# Minibinder variants against an ECF-like RNA polymerase sigma-70 factor

The target was the ECF-like RNA polymerase sigma-70 protein of *Rhodopirellula baltica*.

Target sequence: MMQVNTNNNPVPDAFVRELTRSQNRLYGFVRCLLFDPKDIDDVLQDVNVVLLRKHDEFEMGTNFWAWASTIARFQVLTYCKRLGRERLVFDDSLLELIALDVQQMDSEIDDRMEVLQGCMEKLPTPQRQLLSMRYEPDSSLKLIAESLDRTVGSVRQALFRIRESLLGCVQQKLKAS

Starting binder sequence: SKEKDEKIKKWFEKKIEKIEFLHYGPNPSQKKIKEVKEDIRKELKKMTKEEQLVVLRMNLKLFLEKHAKLHPL

Predicted structure:
């Protein structure tokens, strides 16, 4: 789903391709800096809105990641400030170093995301649905259990087994390469 | 040292698991999530720049290693 874009100029297909290609790296970068899954998701939403809004400012043919990671860094700082908290603990030099690490791990990040997607597609539909419910905002094991007419204990055990199955699947596929 | 790095990794992993449990466990609490986040911030401030880099790189590695537990579709 495309983010809301207040810029009236159409977004070029080439930009959309770069933006789509960058999503795993953006997640990895923001994931490094923040610890709460909800914060990470909120910031990534903000980052994508800003990237789409500023697409005219990106010079096609130059380093998309360098440009996008600078915007992502700014959005992390803005998010932390908006919470009425002190600035991000990590200074700019650390953030730049991590952005370079993410760039250099690009193929590994993409490989792991592709493998995970494949492993998730192998899950029976009830298990995929259960996993998806777990990651909905404000979900809880109690709410999931009530929705499925199951005990909290049985839902917890099912989720644990799904996660262990996915971890094993991913690790096996990465070893086979 | 590898022992020091491993201690930092175990500490951070436990904190991340605690936040996940507070979001998705039987007793969700935004108040307790904020307390854990503040505890992490305070501990990171005590660390040297080199130790903070270990945390950042380990967090990236945790994403790669434990992706199935942390990143939904």
């Amino acid at each position: 789903m495309m983010q809301v874009n207040t810029n009236n100029n159409p977004v070029p297909d080439a930009f959309v391709r770069e933006l789509t290609r960058s999503q795993n790296r953006l997640y990895g970068f923001v994931r490094c800096l923040l610890f709460d899954p909800k914060d990470i998701d909120d910031v990534l939403q903000d980052v994508n809105v800003v990237l789409l809004r500023k697409h005219d400012e990106f010079e096609m043919g130059t380093n998309f990641w360098a440009w996008a990671s600078t915007i992502a860094r700014f959005q992390v700082l803005t998010y932390c400030k908006r919470l009425g908290r002190e600035r991000l603990v990590f200074d700019d030099s650390l953030l730049e170093l991590i952005a370079l690490d993410v760039q250099q791990m690009d193929s590994e990040i993409d490989d792991r995301m592709e493998v995970l997607q494949g492993c998730m597609e192998k899950l029976p539909t009830p298990q995929r649905q259960l996993l998806s419910m777990r990651y909905e905002p404000d979900s809880s094991l109690k709410l999931i259990a009530e929705s499925l007419d199951r005990t909290v204990g049985s839902v917890r055990q099912a989720l644990f087994r799904i996660r262990e199955s996915l971890l094993g699947c991913v690790q096996q596929k990465l070893k086979a390469s | 040292s590898k022992e020091k790095d491993e201690k930092i990794k175990k500490w951070f992993e436990k904190k991340i698991e605690k936040i996940e449990f507070l979001h998705y466990g039987p007793n969700p609490s935004q108040k307790k999530i904020k307390e854990v986040k503040e505890d992490i911030r305070k501990e990171l401030k005590k660390m040297t720049k080199e130790e903070q880099l270990v945390v950042l790189r380990m967090n990236l590695k945790l994403f790669l290693e434990k992706h199935a537990k942390l990143h939904p579709l």

All structures and binding outcomes below were predicted computationally, not measured.

## 1. F12W, F63Y, K69L

In the starting binder, F12 rested on target F35, F63 on target Y27, G28, R31 and M113, and K69 formed a salt bridge with target E164. Computed binding stayed about level, so the start remained the running best. W12 kept its contact, Y63 hydrogen-bonded to the target's N24 backbone, and L69 traded the salt bridge for packing against target R112, M113 and L116. Gains and losses may have cancelled.

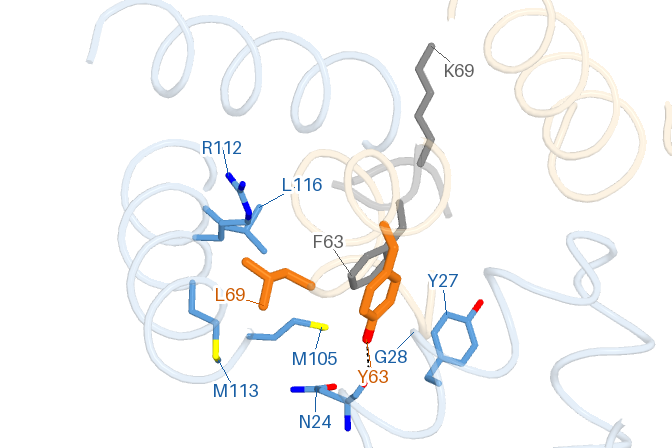
F63Y and K69L with target N24, Y27, M113 and L116, showing old side chains in gray, new ones in orange and target residues in blue. Each close-up shows one of several predicted models, with close polar atoms joined by dashes; the text counts only contacts that most of the models share.

## 2. I40D, R57N, A68E

Binder I40 lay against target F35, R57 paired with target D101, and A68 grazed target L116 and L166. The mutant came out behind in the prediction and was dropped. It had no reliable pose, but placing acids beside hydrophobic residues and removing a charge pair could each have hurt.

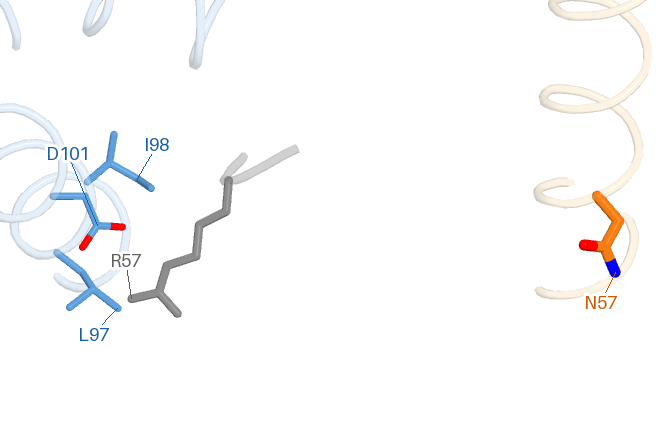
R57N, overlaid on the earlier pose, with target L97, I98 and D101.

## 3. Q52I, A68W, L73Q

Binder Q52 contacted target F90 and L94, while A68 and L73, in the C-terminal tail, only brushed the target. Computed binding fell sharply, and the mutant was discarded. Its placement was uncertain; crowding by the large tryptophan is one possible cause.

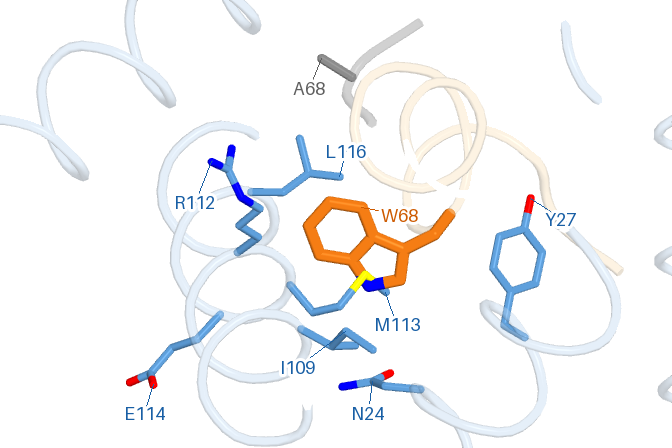
A68W, overlaid on the earlier pose, with target Y27, I109, R112 and M113.

## 4. E20M, H23N, E65A

Binder H23 hydrogen-bonded to target D36 and touched P37. Binder E20 had no stable partner, and E65 skimmed target R112 and L167. The predicted effect was strongly negative, leaving the start in place. Without a dependable pose, the loss could not be traced to any one replacement.

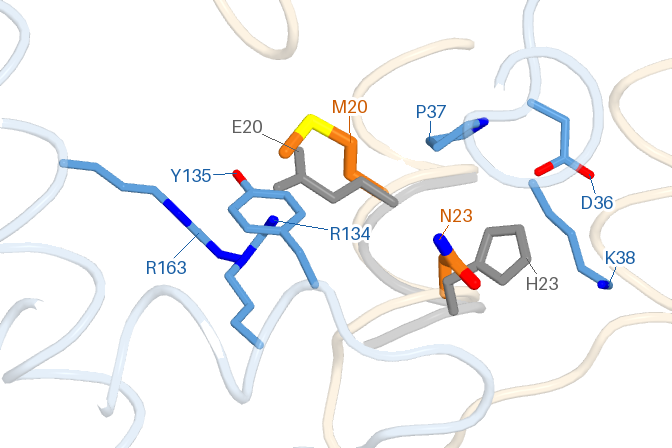
H23N and E20M, overlaid on the earlier pose, with target D36, P37 and R163.

## 5. R57K, F63I, L64Y

Besides R57 and F63, this mutant altered binder L64, which sat against target M105, I109 and R112. It was inferior by the score and was not kept. K57 preserved the salt bridge to target D101, but the binder shifted, with I63 leaving target M113 and Y64 turning toward target N24 and G28. Redistributing bulk between these neighbors probably disturbed the fit.

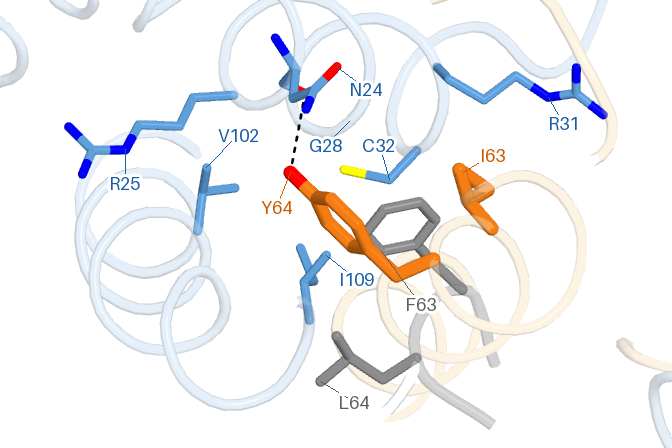
L64Y and F63I, with the old binder overlaid on the new pose, near target N24, G28, R31 and I109.

## 6. L56E, K61E, F63I

Binder L56 nestled among target C32, L33, F90, L94 and I98, K61 had no lasting contact, and F63 lay by target Y27. The mutant finished far behind in the prediction and was rejected. No trustworthy pose emerged. Burying a charge in the hydrophobic site of L56 is a plausible cause, though it was not tested alone.

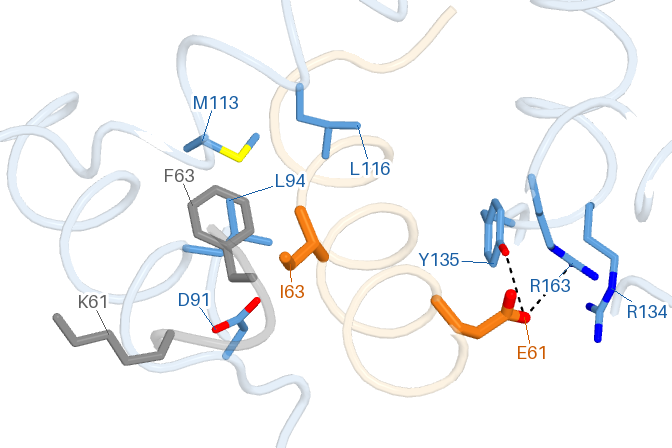
F63I and K61E with target D91, L94, M113 and L116.

## 7. E65K

Binder E65, late in the third helix, made only glancing contact with target R112 and L167. The replacement was predicted to boost binding and became the running best. K65 formed a backbone hydrogen bond to target Q171. Elsewhere, binder P28 reached target R156 and binder R41 bonded to the target's R87 backbone, while binder H23 released target D36. A backbone bond does not require lysine, so the gain may reflect a wider resettling.

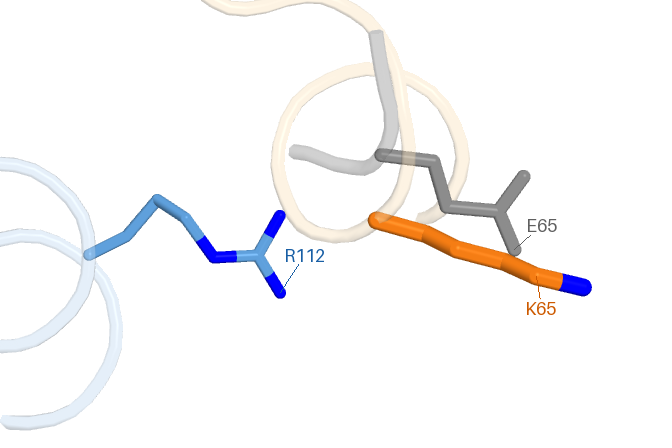
E65K with target R112.

## 8. K37A, K69F, P72N

On the E65K background, binder K37 formed salt bridges with target D36 and D39, the K69 backbone bonded to target Y135, and P72 leaned on the same tyrosine. Computed binding went up, and all three replacements were carried forward. A37 gave up its salt bridges, although binder Q30 now hydrogen-bonded to target D36. F69 covered target M113 and L116, and N72 added a backbone hydrogen bond to target R134. Better tail anchoring may have helped, as proline lacks the backbone NH that asparagine offers, but no replacement was isolated.

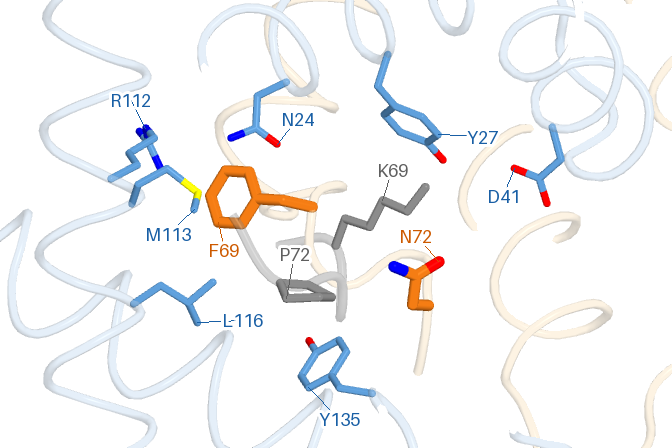
K69F and P72N with target R112, M113, L116 and Y135.

## 9. L73V

In the running best, the terminal L73 touched target L131, R134 and R163. The prediction was essentially unchanged, and leucine was retained. V73 met target L131, Y135 and L159, suggesting that this patch accepted either aliphatic side chain.

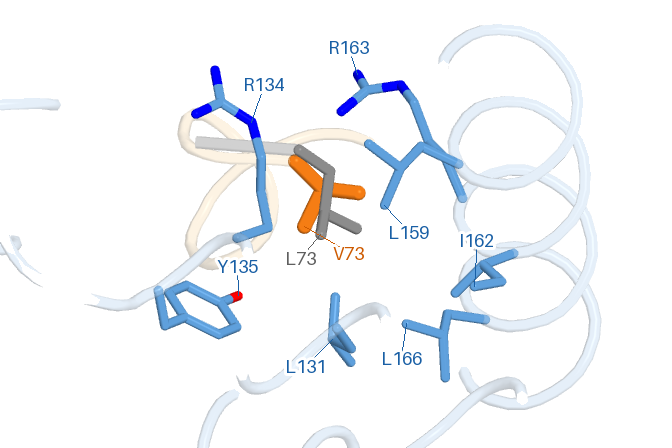
L73V with target L131, R134, Y135 and L159.

## 10. H23R, R41D, L44F

Binder H23 contacted target P37 and R156, R41 lay across target F35 and V89, and L44 touched target F35 and F90. Together the replacements were predicted to diminish binding and were set aside. Binder R23 and D41 formed salt bridges with target D41 and R85, respectively, while F44 exchanged target F90 for L88. The new charge pairs apparently did not repay the lost hydrophobic packing.

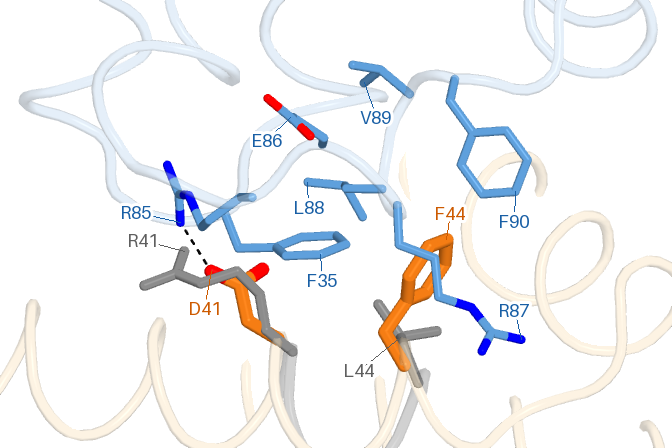
R41D and L44F with target F35, R85, L88, V89 and F90.

## 11. I33M

Binder I33, in the second helix, rested against target D36. Computed binding went down, so isoleucine stayed. M33 moved onto target P37, and binder Q30 lost its hydrogen bond to target D36. The compact, branched isoleucine may have supported this loop better than flexible methionine.

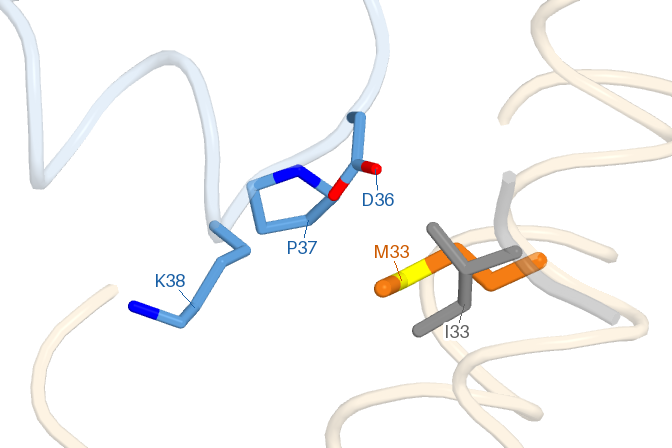
I33M with target D36, P37 and K38.

## 12. Y24F, K34L, L56I

Binder Y24 contacted target R163, K34 paired with target D36, and L56 sat among target C32, F90, L94 and I98. The predicted effect was negative, and the running best stood. F24 added contact with target F160, but L34 could not maintain the salt bridge. I56 no longer reached target C32, and binder N59 lost its bond to that residue's backbone. Either polar loss could have contributed.

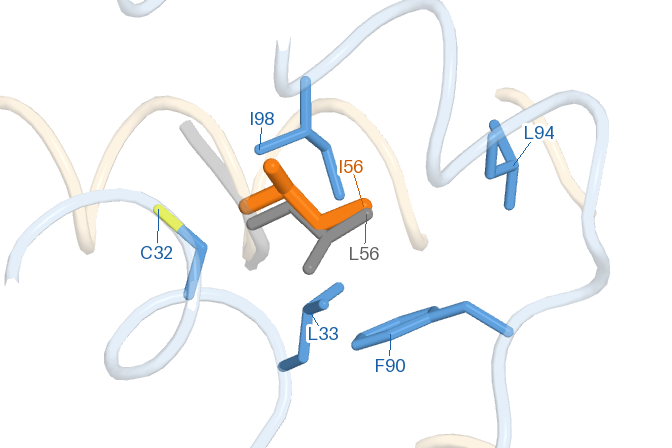
L56I with target C32, F90, L94 and I98.

## 13. L56I, N59G, L62F

Binder L56 occupied its hydrophobic site, N59 hydrogen-bonded to target R31 and the R31 and C32 backbone, and L62 grazed R31. This mutant proved inferior by the score and was abandoned. I56 kept the leucine's partners this time, F62 found none, and G59 lost the hydrogen bonds. Glycine is the likeliest culprit, since it also tends to destabilize helices.

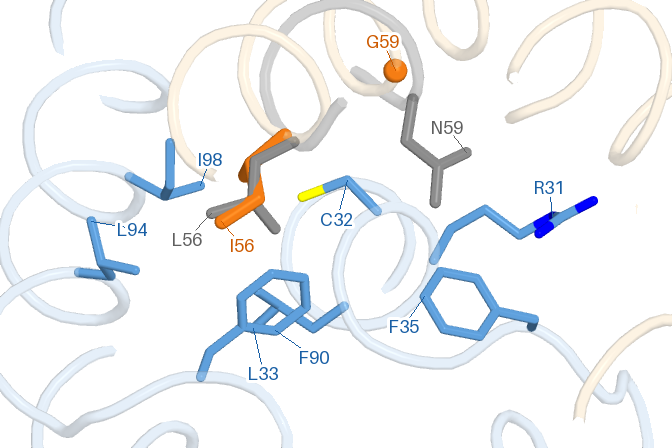
L56I and N59G with target R31, C32, F90 and L94.

## 14. K34H, L44H, F63R

Binder K34 paired with target D36, L44 bridged target F35 and F90, and F63 lay against target Y27, G28, R31 and I109. Computed binding dropped steeply, and nothing was carried forward. The binder shifted: H34 hydrogen-bonded to target D36, H44 lost target F35, and R63 left the phenylalanine's site while lying close to target R31. Lost packing and repulsion between the arginines probably outweighed the new hydrogen bonds.

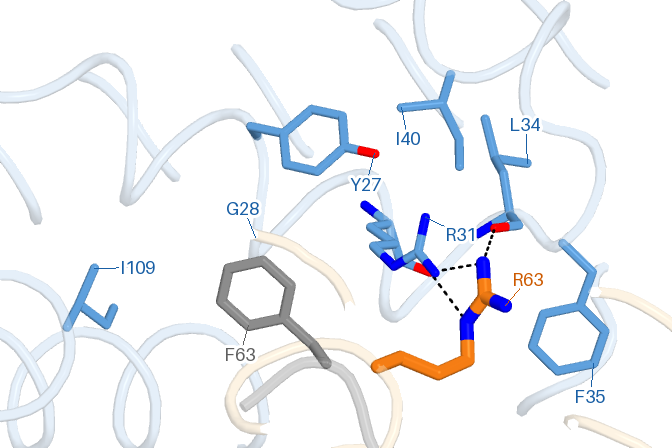
F63R with target Y27, R31, L34 and F35.

## 15. H23L, P28D, N59V

Binder H23 and P28 both contacted target R156, and N59 bonded to target R31 and C32. The mutant was far inferior by the score and was not adopted. Its pose was unresolved, but valine, like glycine, cannot supply the side-chain hydrogen bonds of N59, which may explain part of the decline.

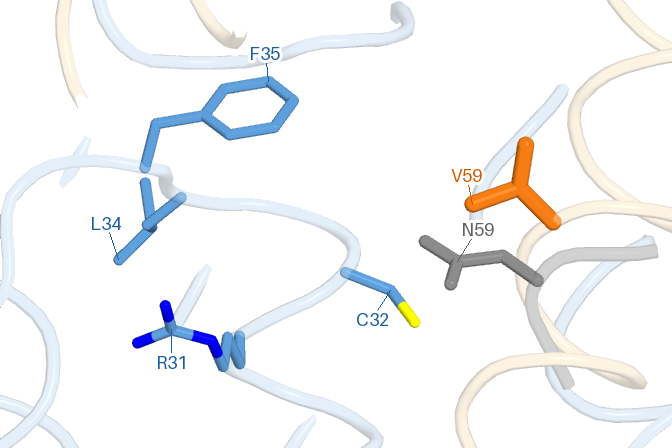
N59V with target R31, C32, L34 and F35.

## 16. I19V

Binder I19, in the first helix, touched target F35 and P37. The predicted effect was negligible, and isoleucine was kept. V19 reached only target P37, perhaps tolerably because other binder residues still covered target F35.

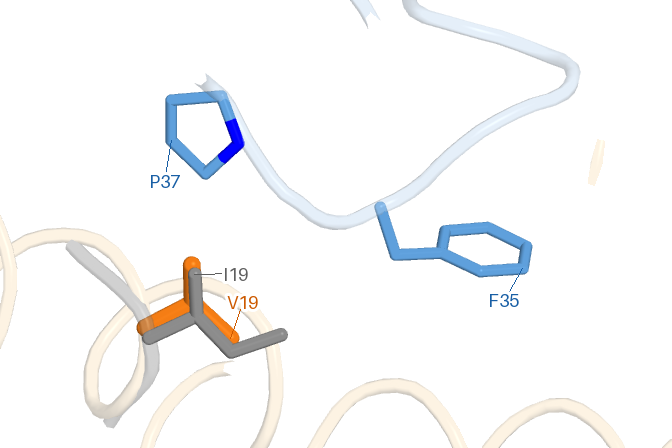
I19V with target F35 and P37.

## The resulting design and the target's preferences

The overall best was mutant 8, carrying K37A, E65K, K69F and P72N. It came out far ahead of the start in the prediction, with a confidently modelled interface.

Final binder sequence: SKEKDEKIKKWFEKKIEKIEFLHYGPNPSQKKIKEVAEDIRKELKKMTKEEQLVVLRMNLKLFLKKHAFLHNL

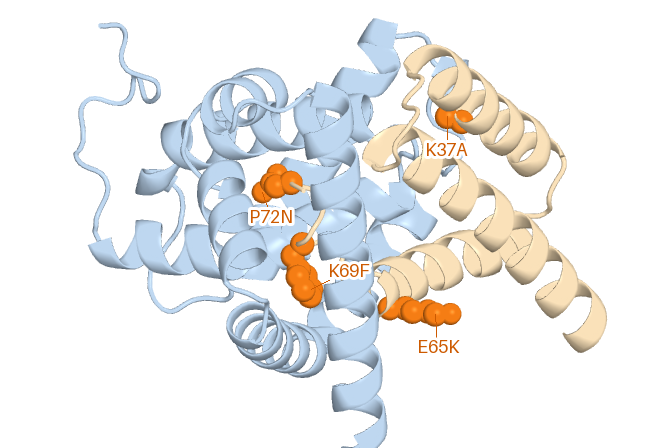
The final complex, with the target in pale blue, the binder in pale orange and side chains differing from the start as orange spheres.

The predictions favored a hydrophobic center, with binder L56, L60 and L64 along target C32, L94, I98 and M105, an aromatic residue at binder position 63 beside target Y27, and binder I40 and L44 on target F35. Around it, they favored the N59 amide against the target's R31 and C32 backbone, isoleucine at binder position 33, and binder K34, K49 and R57 opposite target D36, D91 and D101. Toward the binder's C-terminus, they favored lysine at 65 and, as a group with A37, F69 on target M113 and L116 and N72 by target R134. Valine was tolerated at binder positions 19 and 73.

The predictions disfavored mutants that put charged or polar groups at binder positions 40, 44, 56 or 63, enlarged A68, or removed the N59 amide. Because those replacements came in combinations, their individual costs remain inferences.